Engineer: The target is an OmpR/PhoB-type domain-containing protein from Gammaproteobacteria.

Target sequence: MHLAKGKEYHFLNFQLVPDQARLLRQGVDVPLAPKTLHFLCLLIHAGNAVVSRDRLFDVLWEGRAVSDESLAQVVAQCRRALGDSAAQQKVIKTVPKLGFRFVPELRVVSAEEPTQL

Starting minibinder: GPEDTPAAKEGFADLKFVLYEINFELQDVPDPNSPEGRETKGDIEPAVAELRRKFPRGAAVLLEELRRKAQQ

This is the structural model for those sequences.
Amino acid sequence: MHLAKGKEYHFLNFQLVPDQARLLRQGVDVPLAPKTLHFLCLLIHAGNAVVSRDRLFDVLWEGRAVSDESLAQVVAQCRRALGDSAAQQKVIKTVPKLGFRFVPELRVVSAEEPTQL
Amino acid sequence: GPEDTPAAKEGFADLKFVLYEINFELQDVPDPNSPEGRETKGDIEPAVAELRRKFPRGAAVLLEELRRKAQQ
Repeated sequence: MHLAKGKEYHFLNFQLVPDQARLLRQGVDVPLAPKTLHFLCLLIHAGNAVVSRDRLFDVLWEGRAVSDESLAQVVAQCRRALGDSAAQQKVIKTVPKLGFRFVPELRVVSAEEPTQL
Repeated sequence: GPEDTPAAKEGFADLKFVLYEINFELQDVPDPNSPEGRETKGDIEPAVAELRRKFPRGAAVLLEELRRKAQQ
């Protein structure tokens, strides 16, 4: 995972804490397999830019030959954890022919700051 | 034919990927006959319709293969 150290990424009702390998929804942990969490971090790291399917295969499987079904499973698991779906694409947008991008506005918060109200 | 161009093959791959995603979403529903399960099944219908419309030969092969896997 290549997100900045000491940061939390807030979007919608979620808090991503890459340093702790955690995703929370309304303060409650959402279980997520390590590869699926890594996928989410890759999309957030790119901001609103498209992450190509070739890039995802290279990073998540380190260039090993895996099927499109393997990537589709990771995407589906990620969407489910985020309350999203292939039909809705509210959080993860499929960009035909290219790849995927993160849709929501991100708020980056330093993990050291106290929470107010 | 029209389905054999590089652009058509990319379009088919995109729709095939969407069908894989929805199929995995359906597998994750604890009860496929629940309201959630029925909604997920209903989401697959537009994707199937688009695949058949744009790629009739490729869709026929893929959908038959998916039907056989679902019966196992």

Analyst: Every structure and binding verdict here comes from computation, not measurement.

Engineer: Is the candidate with binder changes Y20D and D28G a gain, a loss or neutral for binding?

Analyst: A predicted loss, so the starting design remains the current lead. In the binder's first helix, Y20 rests against target E69, and D28 makes a backbone hydrogen bond to target R80. The candidate has no reliable placement. Aspartate may repel E69 and glycine may loosen the helix, but their effects can't be separated.

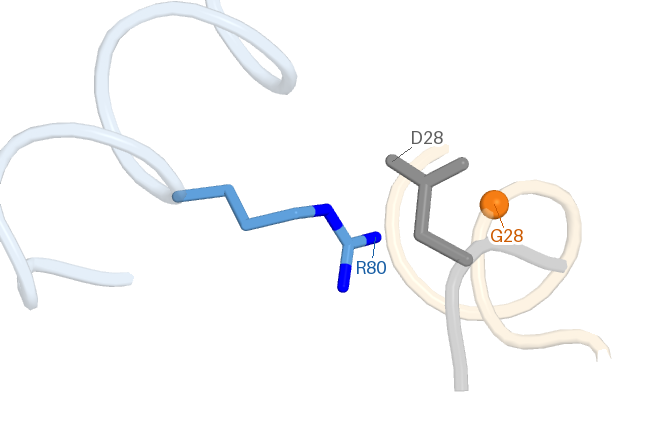
D28G beside target R80, with the old side chain in gray, the new in orange and the target's residues in blue. Each close-up shows one of several predicted models, with close polar atoms joined by dashes; the text counts only contacts that most of the models share.

Engineer: What verdict would you give E25Y with V29W?

Analyst: Strongly unfavourable; predicted binding falls a long way. Binder E25, in the first helix, touches target S85 and hydrogen-bonds to the backbone of target A86, while V29 in the binder's loop grazes target R80. No convincing complex emerges. Two large rings may crowd this patch.

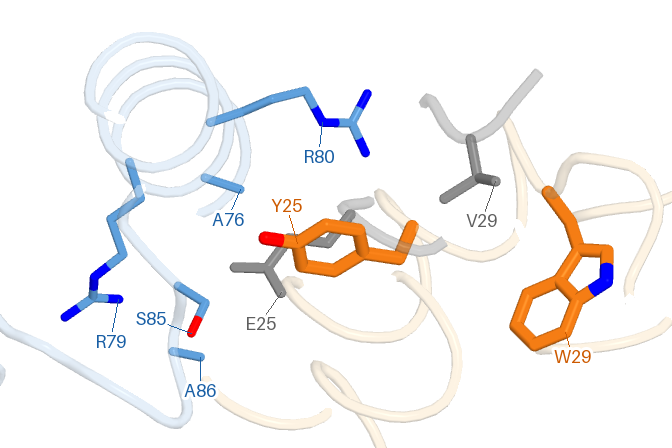
E25Y and V29W near target A76, R79, R80, S85 and A86.

Engineer: Does E25S with E36Y improve or worsen binding?

Analyst: It worsens predicted binding and leaves the pose uncertain. Serine may be too short to reach the backbone of target A86, and tyrosine cannot keep the salt bridge from E36, in the binder's second helix, to target R80.

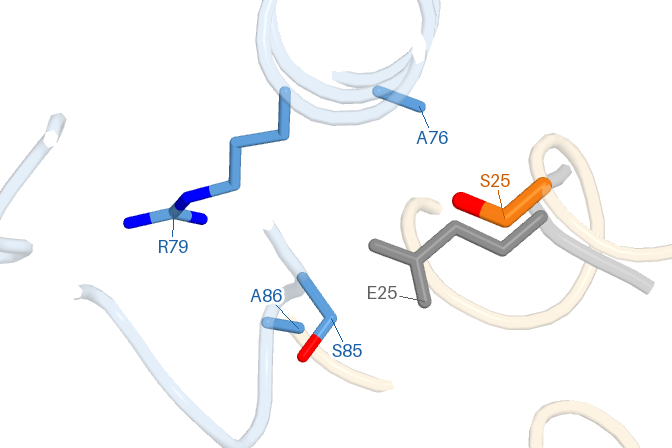
E25S near target A76, R79, S85 and A86.

Engineer: Judge E25H alone: does binding drop?

Analyst: Yes, it is predicted to drop, with no dependable pose. This isolates binder position 25, and suggests that histidine is a poor substitute for a flexible carboxylate accepting a hydrogen bond from the target's loop backbone.

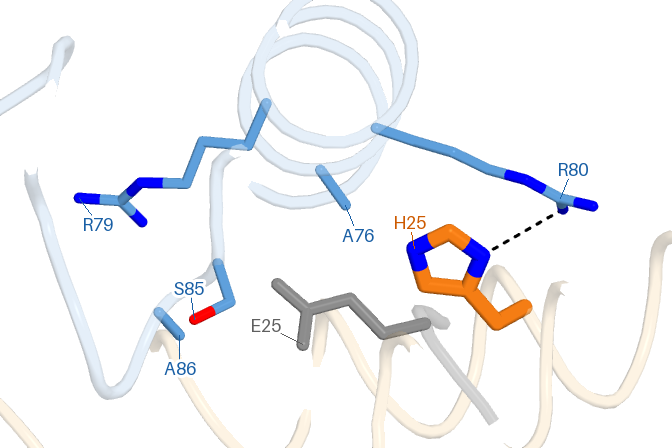
E25H with target A76, R79, R80, S85 and A86.

Engineer: Does D28I reduce the binder's hold on the target?

Analyst: Yes, the modelled hold is reduced. Binder D28 lies against target R80, whereas isoleucine's position is unresolved. Its branched, greasy side chain may fit poorly beside the arginine.

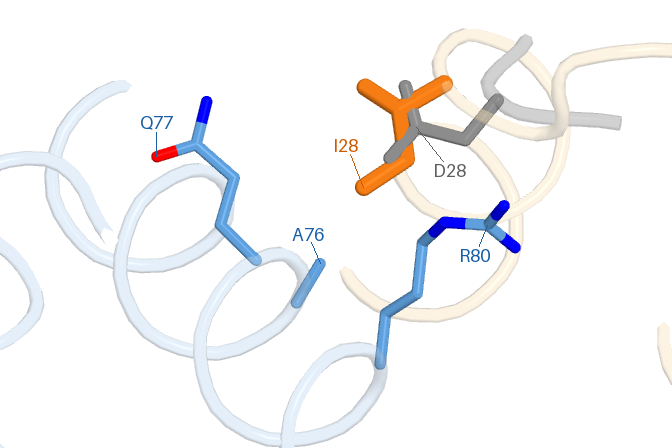
D28I near target A76, Q77 and R80.

Engineer: In which direction does D14E push binding?

Analyst: Nowhere much; predicted binding stays put, as does the current lead. D14, in the binder's first helix, forms a salt bridge with target R53, touches target P96 and K97, and hydrogen-bonds to the K97 backbone. The longer glutamate keeps only the K97 contacts, which suggests that the salt bridge is dispensable.

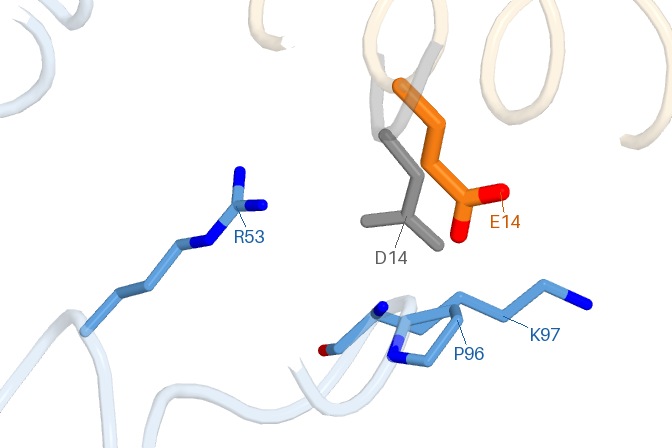
D14E beside target R53, P96 and K97.

Engineer: How would you label E21D with P30N: gain, loss or neutral?

Analyst: A computed loss. E21, in the binder's first helix, pairs with target R79 and lies against target A72 and A86; binder loop residue P30 only brushes target R80. The candidate can't be placed reliably. The shorter acid may fall short of R79, or losing proline may slacken the loop.

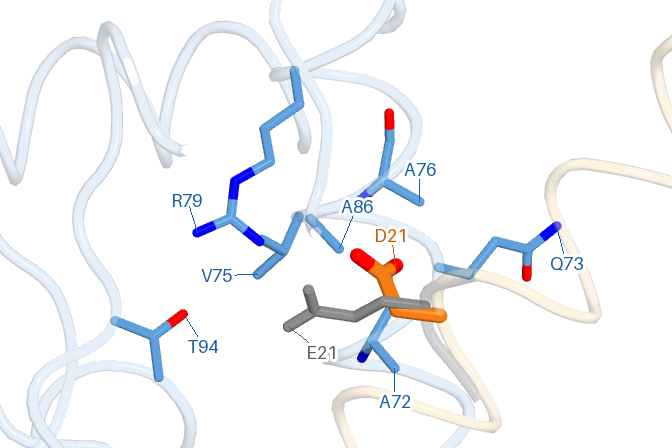
E21D, overlaid on the earlier design's pose, near target A72, R79 and A86.

Engineer: What is your verdict on V18Y?

Analyst: Very favourable; predicted binding rises sharply, and this becomes the current lead. V18, in the binder's first helix, has no consistent contact with the target, but tyrosine reaches target A86. Its broad ring plausibly covers the alanine's methyl group, burying surface that valine cannot reach.

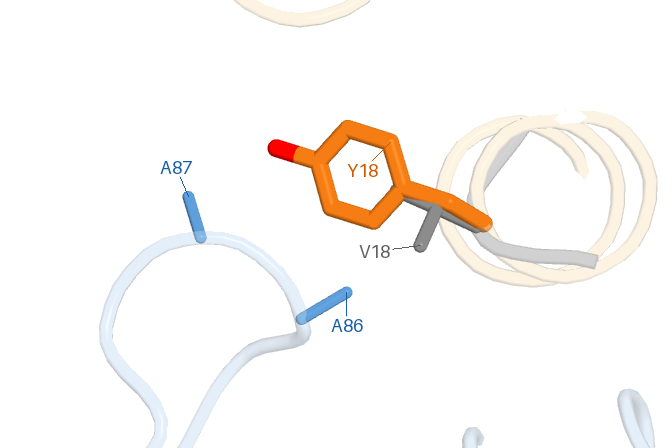
V18Y beside target A86 and A87.

Engineer: On top of Y18, do D28A and D43P improve or worsen binding?

Analyst: They improve it in the prediction, and both join the current lead. Binder A28 keeps the packing and backbone hydrogen bond with target R80, so those need no acid. In the second helix, binder P43 settles against target A87, which D43 only skims, and binder F17 gains contact with target R53. Alanine's helix preference or proline's nonpolar ring could be responsible.

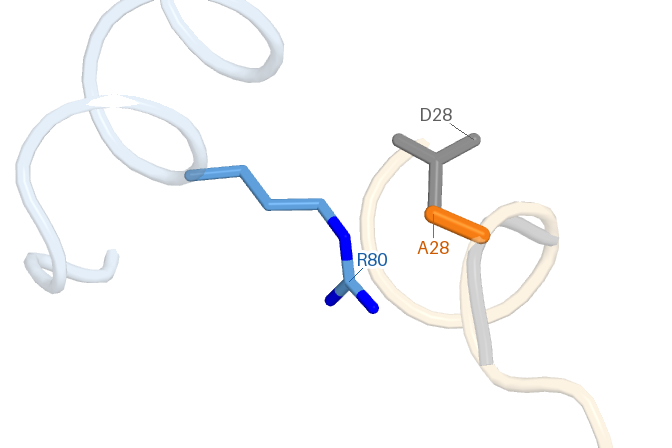
D28A beside target R80.

Engineer: Does binding drop with G11A?

Analyst: No, it is expected to hold steady. Neither glycine nor alanine at this spot in the binder's first helix makes lasting contact with the target. The change is not carried forward.

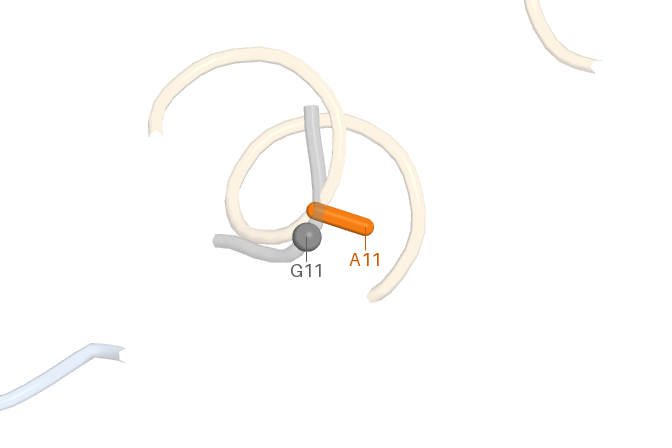
G11A, with no target residue close enough to be drawn.

Engineer: Do D14L and F17V weaken the hold?

Analyst: Yes, the predicted hold is much weaker, with no trustworthy pose. F17, in the binder's first helix, nestles among target R53, D68, L71, A72 and F100, a space valine would probably underfill. Leucine's side chain also cannot hydrogen-bond to the backbone of target K97, so either change may matter.

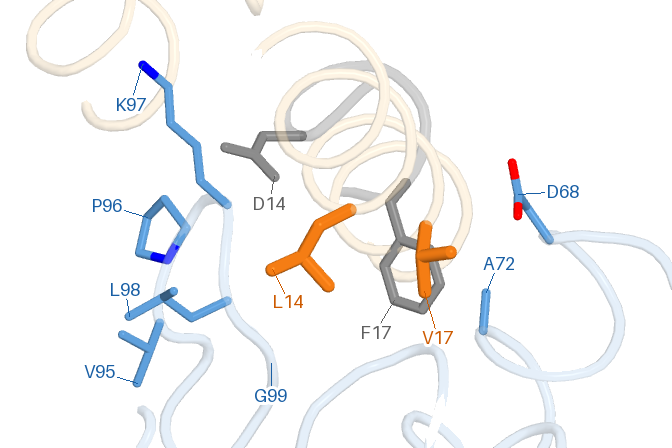
F17V and D14L near target D68, A72, P96 and K97.

Engineer: Which way do K16R and I22L push binding?

Analyst: Upward, by prediction, and both enter the current lead. Neither original residue, in the binder's first helix, engages the target consistently. Now R16 forms a salt bridge with target D68, and L22 lightly touches target A86. Arginine's long reach and broad charged tip offer a likely explanation, though leucine may also steady the helix.

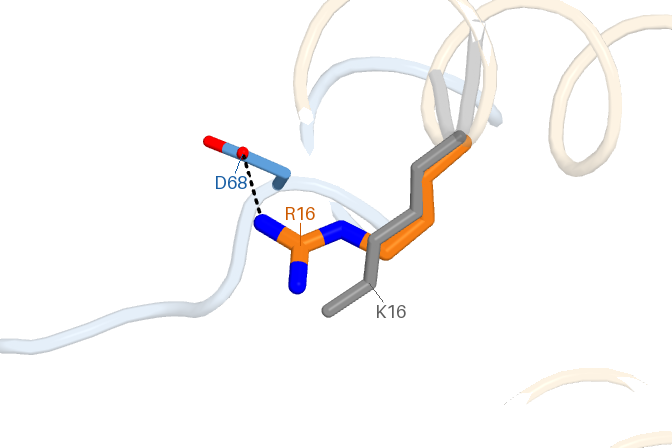
K16R beside target D68.

Engineer: Gain, loss or neutral for D14F with E39P?

Analyst: A large predicted loss, without a credible pose. Phenylalanine removes the acid that binder D14 offers to target R53 and the K97 backbone. Binder E39 only grazes target Q88, but proline there could distort the second helix.

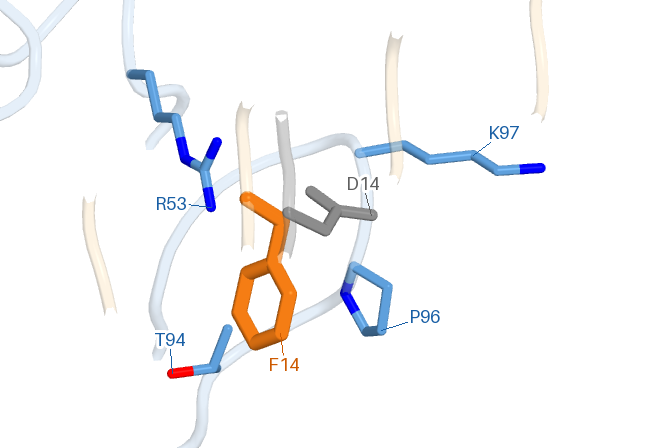
D14F, overlaid on the earlier design's pose, near target R53, T94, P96 and K97.

Engineer: What verdict does D14A with K69R get?

Analyst: Unfavourable; computed binding goes down. Binder A14 loses the contacts with target R53, P96 and K97. In the binder's third helix, R69 keeps lysine's salt bridge to target E69. Binder E10 gains a salt bridge to target K97, and binder E65 no longer sits near the like charge of target E69, but apparently neither makes up for the lost aspartate.

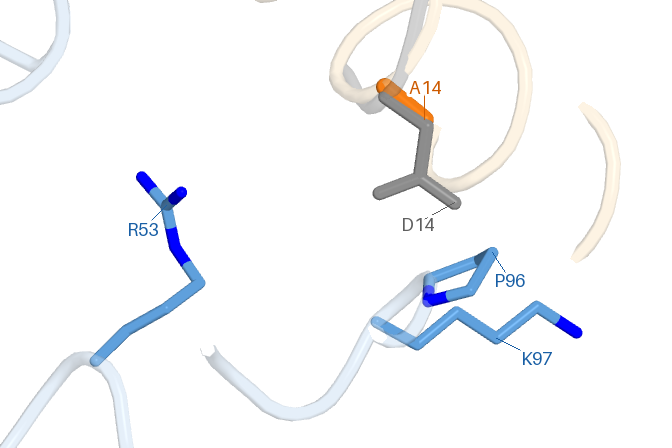
D14A beside target R53, P96 and K97.

Engineer: Is binding better or worse with D14I and F17H?

Analyst: Far worse, as modelled, and the placement is uncertain. Isoleucine cannot reproduce aspartate's polar bonds to target R53 and K97, while histidine offers a smaller, more polar ring to target L71 and F100. The blame can't be divided.

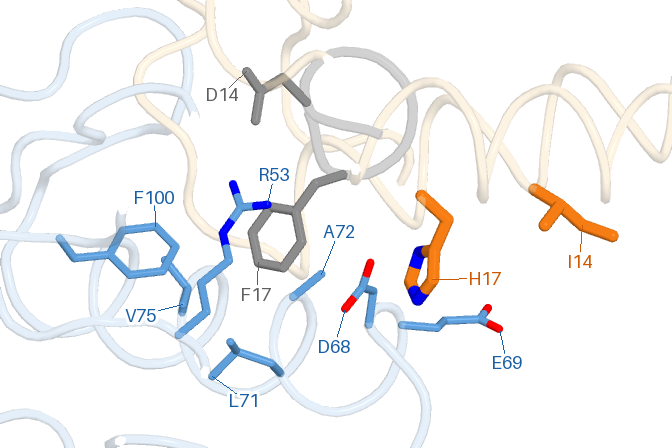
F17H and D14I, overlaid on the earlier design's pose, near target R53, D68, L71, A72 and F100.

Engineer: Judge F17Y with E65M: does binding drop?

Analyst: Yes, predicted binding drops steeply, leaving no reliable pose. Methionine in the binder's third helix removes a negative charge near target E69, which looks harmless. Tyrosine's hydroxyl may be hard to accommodate near target L71 and F100, but that change isn't isolated.

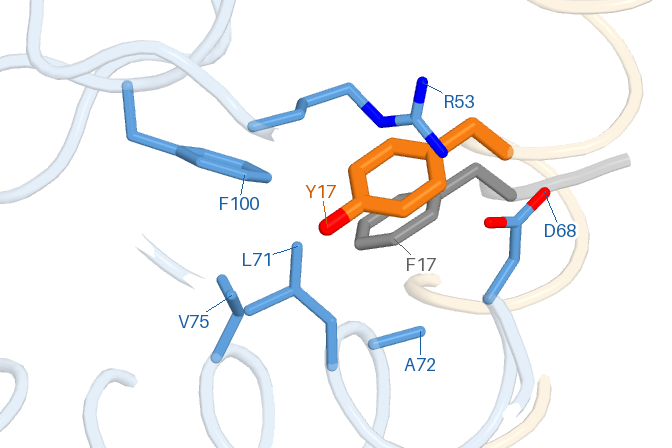
F17Y among target R53, D68, L71, A72, V75 and F100.

Engineer: Do F17D and L22I loosen the binder's grip?

Analyst: Yes, the expected grip is far weaker, and no clear pose emerges. L22I restores an earlier residue at a marginal contact with target A86. F17D seems the likelier cause, since it would put a negative charge against nonpolar target residues and near target D68.

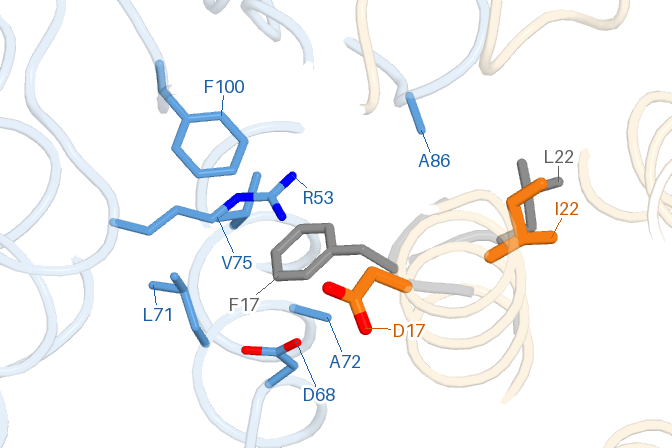
F17D and L22I, overlaid on the earlier design's pose, near target R53, D68, L71, A86 and F100.

Engineer: Where do F17N and F24Q send binding?

Analyst: Nowhere; it is predicted to stay about level, and the current lead stands. Binder N17 only skims target R53 and D68. Further along the first helix, F24 lies across target E69, A72 and Q73, and glutamine keeps the latter two. Binder Y20 gains contact with target D68, and binder E25 with target A76 and A86. Meanwhile binder D14 loses its bridge to target R53, and binder E21 and A28 lose packing against target A86 and R80, respectively. These shifts don't readily explain why losing both rings is tolerated.

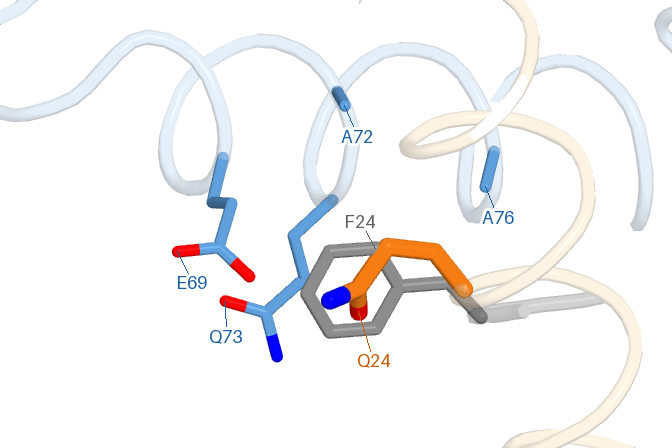
F24Q beside target E69, A72, Q73 and A76.

Engineer: Would you call E10R with F24K a gain, a loss or neutral?

Analyst: A predicted loss. In the binder's first helix, R10 still touches target K97, and K24 still lies along target E69, A72 and Q73. Binder Y20 gains contact with target D68 and binder E25 with target A76, while binder D14 loses its bridge to target R53. Those shifts also occur in the previous, neutral candidate, so repulsion between R10 and K97, or a poorer fit for lysine, may be the cause.

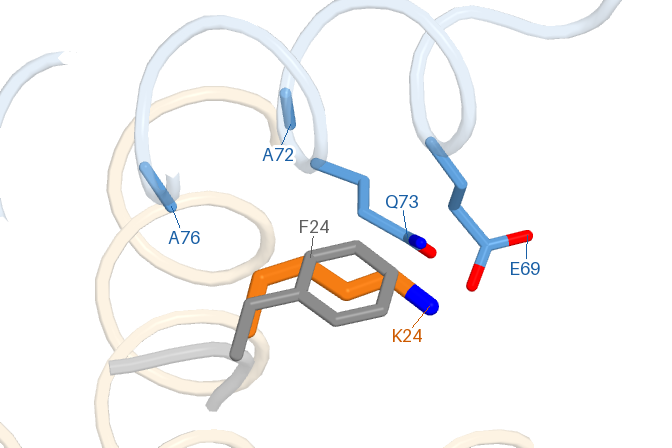
F24K beside target E69, A72, Q73 and A76.

Engineer: Which design ranks best overall?

Analyst: The one carrying K16R, V18Y, I22L, D28A and D43P. It is predicted to bind far better than the start, with a confidently modelled interface.

Its sequence: GPEDTPAAKEGFADLRFYLYELNFELQAVPDPNSPEGRETKGPIEPAVAELRRKFPRGAAVLLEELRRKAQQ

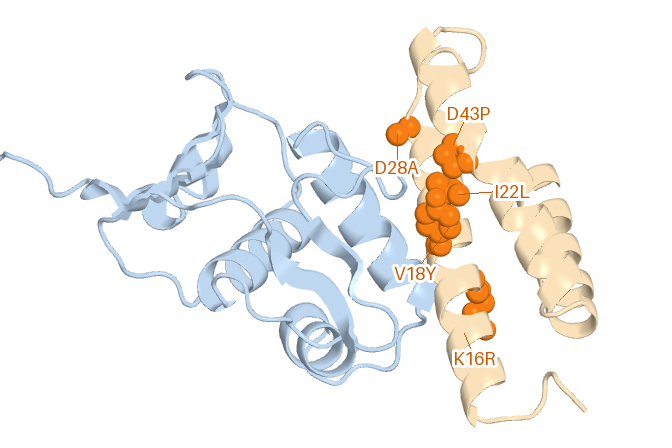
The whole final complex, with the target pale blue, the binder pale orange and side chains that differ from the start as orange spheres.

Engineer: What does this target want from a binder?

Analyst: The predictions favor an interface carried by the binder's first helix. Acids suit position 14 for the backbone of target K97, 21 for target R79, and 25 for the backbone of target A86. Tyrosine at 18, against target A86, is the clearest single gain. Arginine at 16 facing target D68, alanine at 28 beside target R80, and proline at 43 against target A87 are also favored, though each comes with a second change.

Binder F17 covers the patch around target L71 and F100, while binder Y20 and F24 lie against the target's helix at E69. From the other helices, binder E36 and K69 add salt bridges to target R80 and E69.

The predictions argue against nonpolar residues at binder position 14, replacing E25, and isoleucine at 28, and more tentatively against shortening E21 or adding positive charge at 10 and 24. Phenylalanine is the safest choice at 17, although the neutral F17N and F24Q pair suggests that it is not indispensable.